Researcher: A glutamate projects from a helix of the cell division protein DedD, from Streptomycetaceae, in a site that also takes in nearby loops and strands. A nanobody is modelled against it.

The target sequence: MFEGKKDRPCWDCYFLELAKVAALRGDCIRKKVGAVLVRPDHRAVITGYNGSEPGGPSCLEGECERCLSDVPAGTGYEGCVEYHAEHNALMWARPEDRIGATLFVTFEPCTDCRKLIRGVGVSSVVWLNHGSLIRRWSI

The starting nanobody: QVQLQESGGGLVEAGGSLRLSCLGSGLSGGFDRMGWFRQAPGKEREFVASIFPFRGSTNYADSVKGRFTISRDNAKNTVYLQMSSLKPEDTAVYYCAGQRDVDTEVWGQGTQVTVSS

Computed backbone of the complex, before any changes:
């Protein structure tokens, strides 16, 4: 319980906390990432977390060669069977919900995710740098 | 004027403890997120710990988990970093940072922590 604090968090902090909850379902032994797509009117439309397509391979169940290997963090993604949280949120969102939207992500989007995000009409991406400071990419 | 001021740095022997404080001023309602960062000579500034007080959520860099504890005094707009089991590798300038949102990011001037063997 907070005393002497303002009544509620800013919108960015609020949606980033929702993305952190989505990250709890992440299916990667190395890093759990969550995302939430939010319309300009502040309505959350869909969440995403890193994982395979529904019914597909599971990293937590040992079905991802990259995650079980000794390759350095941030490398060897070609061997990973799972989609990033950003991909999962955007892939399953309706096109009309992506236009003008903000994508909140618990971790900085990689180069490939940035290409996808730019291509689908999202207006901005907000993330937590190391779980701490809010960062934004305006498209 | 919104300001953050760190204090509590100093020289400590390996295995020792130290508590850093970060006092915020000039921001009604305080910051929504606060954290500690550090920079060792010749290295880039790195994340240490953060707190989101609305849920009491904390995050730590792997290198400090189990040794450092971040906390906040809600009434005083003050964030603390309790450091224990200190190692020479923890030697750095420690910076406090706070945000209300992406446009209201504030950094302190830093406080030196030196851990001798």
């Amino acid at each position: 319980m907070f005393e002497g604090k303002k009544d509620r968090p800013c919108w960015d902090c609020y949606f980033l906390e929702l993305a952190k909850v989505a990250a709890l379902r992440g299916d990667c032994i190395r890093k759990k990432v969550g995302a939430v797509l939010v319309r300009p009117d502040h309505r959350a439309v869909i969440t995403g977390y890193n994982g395979s397509e529904p019914g597909g391979p599971s990293c937590l169940e040992g079905e991802c060669e990259r995650c079980l290997s000794d390759v350095p963090a941030g490398t060897g993604y070609e061997g990973c069977v799972e989609y990033h949280a950003e991909h999962n949120a955007l892939m399953w969102a309706r096109p009309e919900d992506r236009i003008g939207a903000t994508l909140f992500v618990t971790f900085e989007p990689c180069t490939d995710c940035r290409k996808l995000i730019r291509g689908v009409g999202v207006s901005s991406v907000v993330w937590l740098n190391h779980g701490s400071l809010i960062r934004r990419w305006s498209i | 004027q919104v300001q953050l001021q760190e204090s509590g740095g100093g020289l400590v022997e390996a295995g020792g403890s130290l508590r850093l404080s970060c006092l915020g001023s000039g921001l009604s309602g305080g910051f929504d997120r606060m954290g500690w960062f550090r920079q060792a000579p010749g290295k880039e500034r790195e994340f240490v710990a953060s707190i989101f007080p609305f849920r009491g959520s904390t995050n730590y860099a792997d290198s400090v988990k189990g040794r450092f504890t971040i906390s906040r005094d809600n009434a005083k707009n003050t964030v603390y970093l309790q450091m224990s089991s200190l190692k020479p590798e923890d030697t750095a300038v420690y910076y406090c940072a706070g945000q209300r949102d992406v446009d209201t990011e504030v950094w302190g001037q830093g406080t030196q922590v030196t851990v001798s063997s």

How are substitutions judged?

Modeller: Each trial is compared with the incumbent, the best design so far. All structures and binding outcomes are computed, not measured. Numbering runs sequentially along each chain, without an antibody scheme.

Researcher: What does Ser28→Thr do in the binder's CDR1?

Modeller: Predicted binding is essentially unchanged. Neither side chain keeps in contact with the target, and the starting design remains the incumbent.

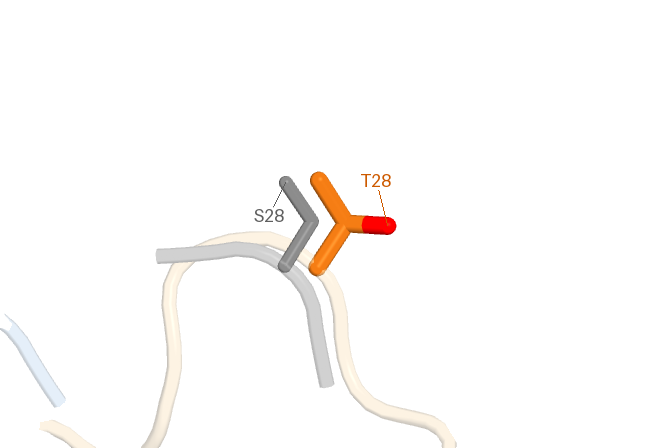
Ser28→Thr, with the old side chain gray and the new one orange; target residues, blue in close-ups, are too distant to appear here. Each close-up shows one of several predicted models, with close polar atoms joined by dashes; the text follows the consensus of the predictions, so the two can differ.

Researcher: And Asp32→Asn, in the same loop?

Modeller: It is predicted to bind worse. Asp32 forms a salt bridge with target Lys6, hydrogen-bonds to the Cys10 backbone and rests against Cys13. The variant cannot be placed reliably, but a neutral amide may forfeit the salt bridge without offering anything in return.

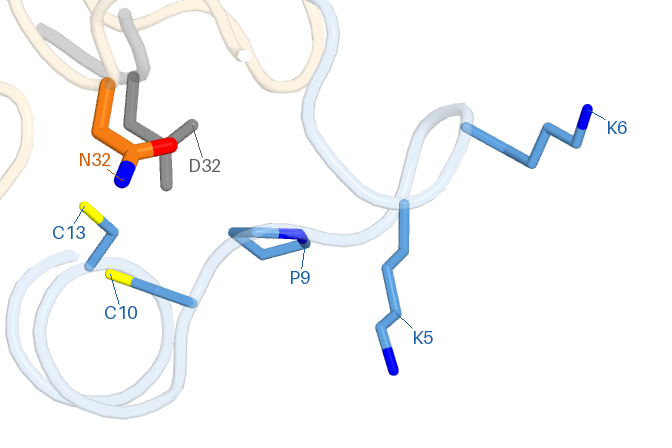
Asp32→Asn beside target Lys6, Cys10 and Cys13.

Researcher: What about Ser57→Arg in CDR2?

Modeller: That is predicted to diminish binding sharply. Ser57 just grazes target Glu17, the helix glutamate, and Lys20. No dependable pose emerges with arginine, which might crowd the helix or be repelled by the lysine.

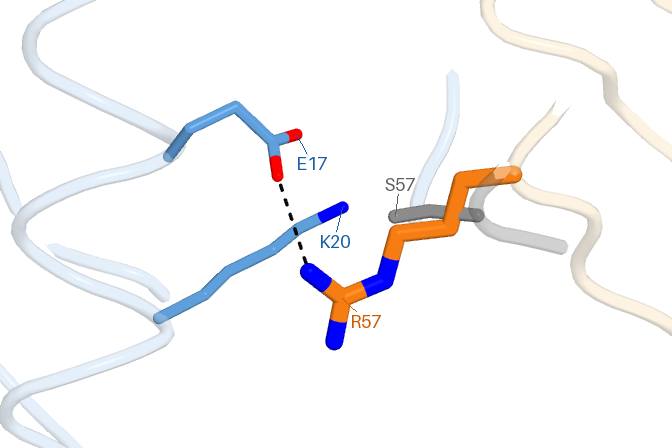
Ser57→Arg near target Glu17 and Lys20.

Researcher: How does Phe31→Met fare in CDR1?

Modeller: The variant is predicted to bind worse. Phe31 has no lasting target contact and the new pose is uncertain, so contacts don't explain the loss. The ring may support the loop's shape.

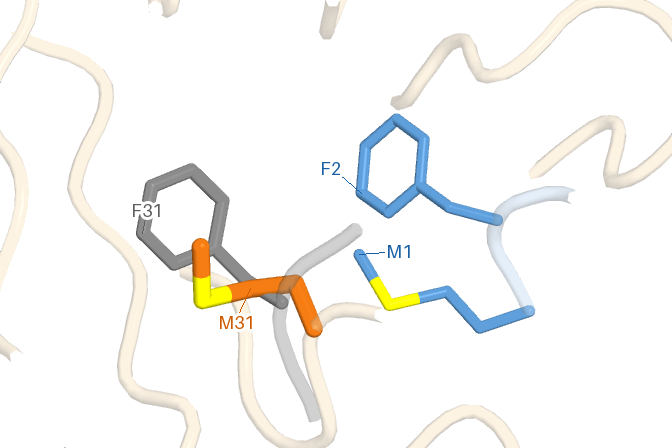
Phe31→Met with target Met1 and Phe2.

Researcher: And Ala97→Val in CDR3?

Modeller: Predicted binding holds level, so alanine stays. Both side chains lie against target Leu133. Binder Arg55 also gains packing against target Glu17, with no evident benefit.

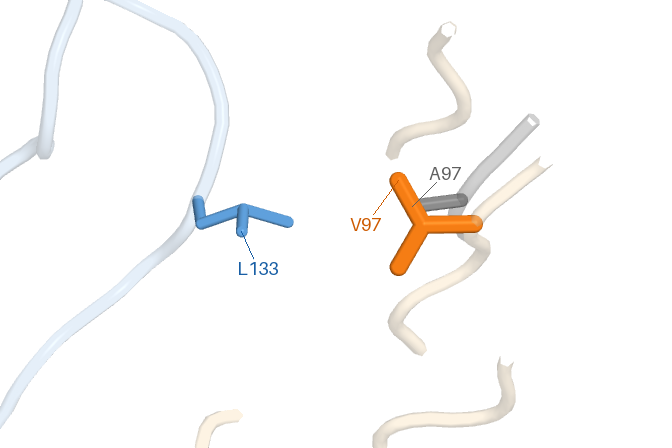
Ala97→Val beside target Leu133.

Researcher: What happens with Phe52→Ile in CDR2?

Modeller: It is predicted to diminish binding. The ring lies against target Pro9, Cys13 and Glu17. A shorter, branched side chain probably cannot cover the same surface, though there is no trustworthy pose to confirm that.

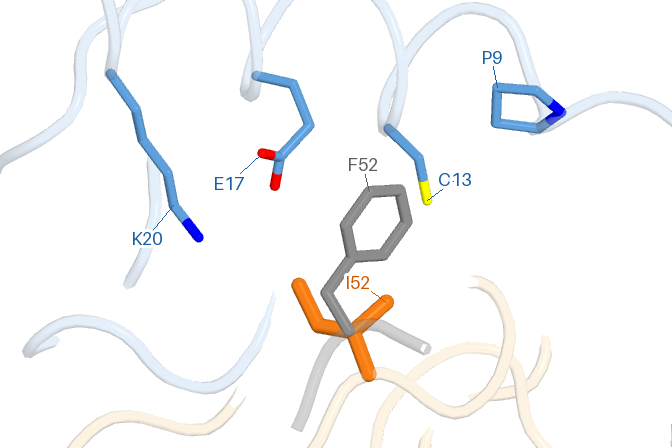
Phe52→Ile with target Pro9, Cys13, Glu17 and Lys20.

Researcher: What of Arg33→Trp in CDR1 together with Pro53→Ile in CDR2?

Modeller: The pair is predicted to boost binding, giving a new incumbent. Arg33 pairs with target Glu17, touches Cys13, Leu128 and Ile134, and hydrogen-bonds to the Gly131 and Ser132 backbones, but sits near the positive Lys20. Trp33 keeps the Ser132 bond and lies against Ser132 and Leu133. Binder Pro53 skims target Lys5, whereas Ile53 has no persistent contact.

Elsewhere, the binder's Gly29 backbone gains a hydrogen bond to target Lys6, while binder Phe47 and Ser50 lose contacts around target Ser132. Trading charge repulsion for aromatic packing may help, but neither substitution can be credited alone.

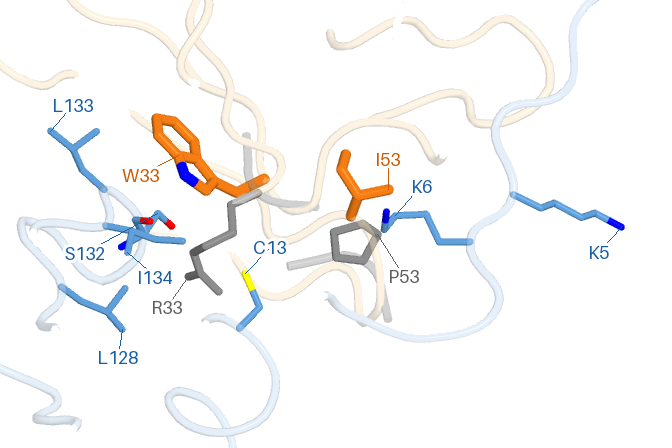
Arg33→Trp and Pro53→Ile with target residues including Lys5, Cys13, Ser132 and Leu133.

Researcher: On that incumbent, what does Phe54→Tyr do in CDR2?

Modeller: It makes little difference to predicted binding and is not kept. Either ring meets target Arg8 and Pro9, with tyrosine touching Asp7 instead of Lys6.

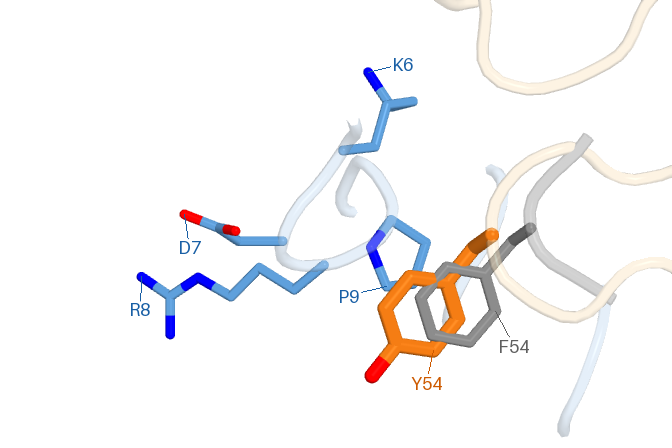
Phe54→Tyr alongside target Lys6, Asp7, Arg8 and Pro9.

Researcher: And Asp32→Trp in CDR1?

Modeller: This design is predicted to bind better and becomes the incumbent. It gives up the bonds to target Lys6 and Cys10, but the indole spans Cys13, Leu16 and Glu17 on the helix and Leu128 and Ile134 on the strands. Trp32 also hydrogen-bonds to Glu17.

The pose shifts. Binder Phe37 reaches target His130, binder Phe52 trades target Glu17 for Ser132, binder Phe54 trades target Arg8 for Phe2, and binder Gly29 loses its hydrogen bond. Broad hydrophobic contact plausibly repays the lost charge as asparagine could not, although that trial uses an earlier incumbent.

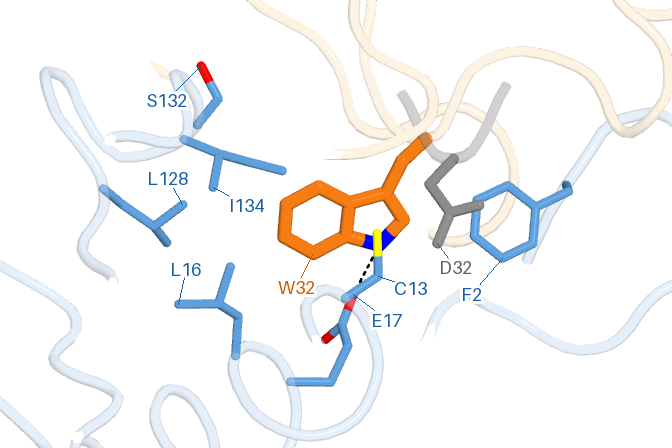
Asp32→Trp with target Cys13, Leu16, Glu17, Leu128 and Ile134.

Researcher: How about Ser57→Arg combined with Glu105→Met in CDR3?

Modeller: Together they are predicted to bind far worse. In the incumbent, Ser57 brushes target Lys20 and Glu105 forms a salt bridge with target Arg135. The variant's placement is unresolved. Losing that bridge may hurt, but Ser57→Arg alone is already a large setback in the starting design, so methionine's share is unknown.

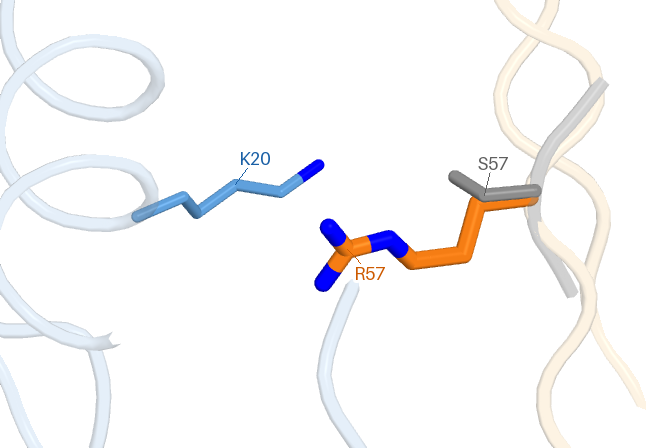
Ser57→Arg near target Lys20, with the variant laid onto the earlier design's pose.

Researcher: What does Arg55→Ala do in CDR2?

Modeller: It is predicted to boost binding and is carried forward. Arg55 forms a salt bridge with target Glu17, which alanine hardly reaches. Meanwhile, binder Phe54 leaves target Phe2 for Asp7, Arg8 and Pro9, and binder Asn59 loses packing against target Gly131. Removing the long side chain may let the neighbouring ring settle onto the target loop, outweighing the lost bridge.

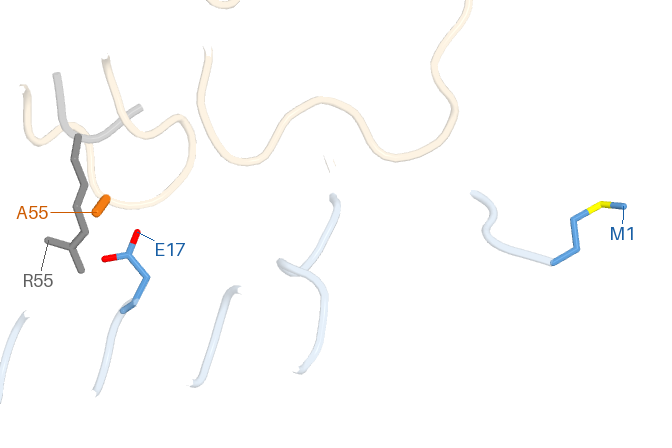
Arg55→Ala with target Met1 and Glu17.

Researcher: And Phe54→Tyr in this new setting?

Modeller: Again predicted binding is about the same, so phenylalanine stays. Tyrosine keeps target Arg8 and Pro9, loses Asp7 and adds a hydrogen bond to the Arg8 backbone. Both trials suggest that the hydroxyl brings no net gain.

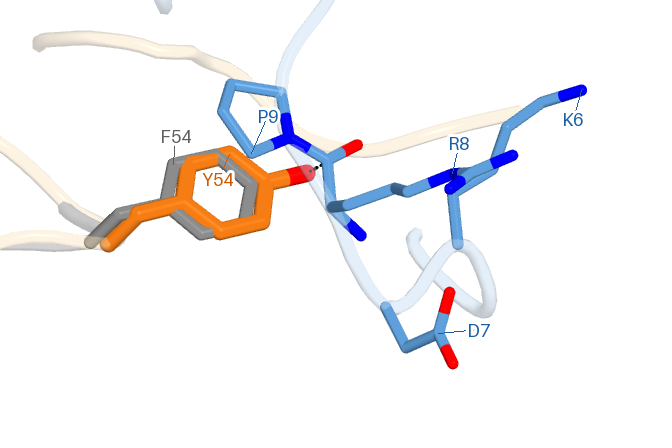
Phe54→Tyr beside target Lys6, Asp7, Arg8 and Pro9.

Researcher: What about Val102→Gln in CDR3?

Modeller: The prediction is a near tie, and the incumbent stands. Valine lies along target Ile134, Arg135 and Arg136. Glutamine touches only Arg136 but hydrogen-bonds to it, perhaps an even trade.

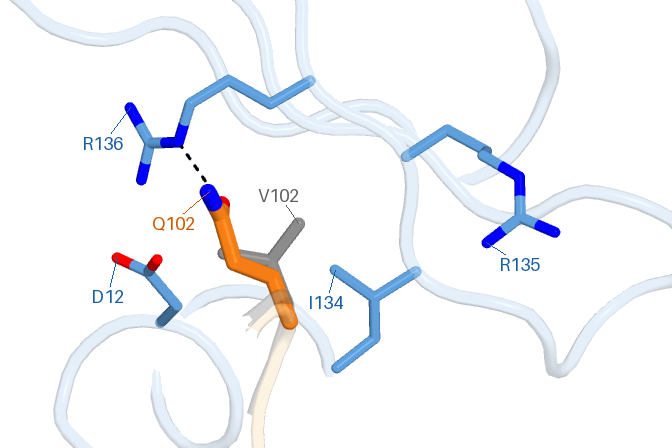
Val102→Gln with target Asp12, Ile134, Arg135 and Arg136.

Researcher: And Gly29→Thr in CDR1?

Modeller: Predicted binding scarcely moves, so glycine remains. Neither residue consistently engages the target here. Binder Asn59 switches its hydrogen bond from the backbone of target Gly131 to that of His130.

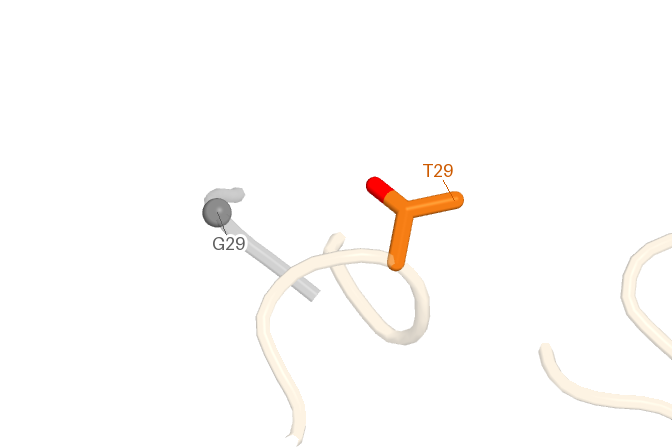
Gly29→Thr, with the old binder laid onto the new pose and no target residue near enough to draw.

Researcher: How does Gln99→Asp fare in CDR3?

Modeller: It is predicted to diminish binding greatly. Gln99 rests against target Ile134 and hydrogen-bonds to its backbone. Aspartate is shorter, charged and lacks a side-chain donor, so it may fail to keep that bond. Without a reliable pose, this remains an inference.

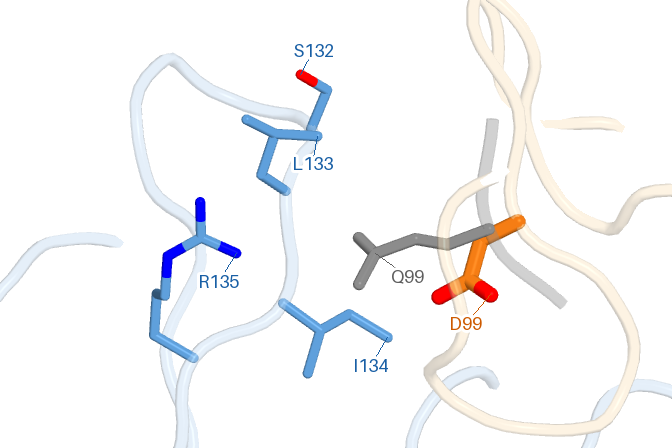
Gln99→Asp beside target Ser132, Leu133, Ile134 and Arg135.

Researcher: Which design comes out best overall?

Modeller: The one carrying Asp32→Trp, Arg33→Trp, Pro53→Ile and Arg55→Ala. It is predicted to bind far better than the start, with a confidently modelled interface.

Its sequence: QVQLQESGGGLVEAGGSLRLSCLGSGLSGGFWWMGWFRQAPGKEREFVASIFIFAGSTNYADSVKGRFTISRDNAKNTVYLQMSSLKPEDTAVYYCAGQRDVDTEVWGQGTQVTVSS

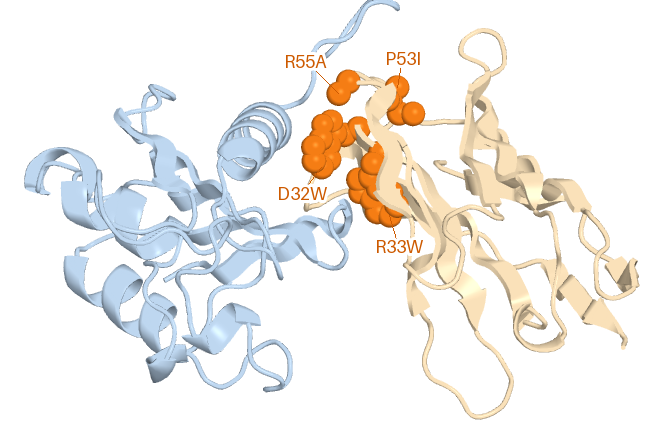
The whole final complex, with the target pale blue, the binder pale orange and side chains that differ from the start as orange spheres.

Researcher: So what does this target want from a binder?

Modeller: The predictions favor aromatic coverage, with hydrogen bonds to the target's strand backbone. Binder Trp32 bridges helix and strands, while Trp33, tried only alongside Ile53, lies on target Ser132 and Leu133. In CDR2, they favor phenylalanine over isoleucine at 52, phenylalanine or tyrosine at 54 against the target loop, and small residues over arginine at 55 and 57.

In CDR3, they favor keeping Gln99 for its bond to target Ile134, while position 102 accepts valine or glutamine. Binder Asp103 and Glu105 pair with target Arg136 and Arg135 respectively, and framework Phe37 and Phe47 meet target His130, though no trial isolates those contacts.

The substitutions to avoid are Ser57→Arg and Gln99→Asp above all, then Phe31→Met, Asp32→Asn and Phe52→Ile. A salt bridge to target Glu17 appears dispensable: the favored design meets that glutamate with tryptophan packing and a hydrogen bond.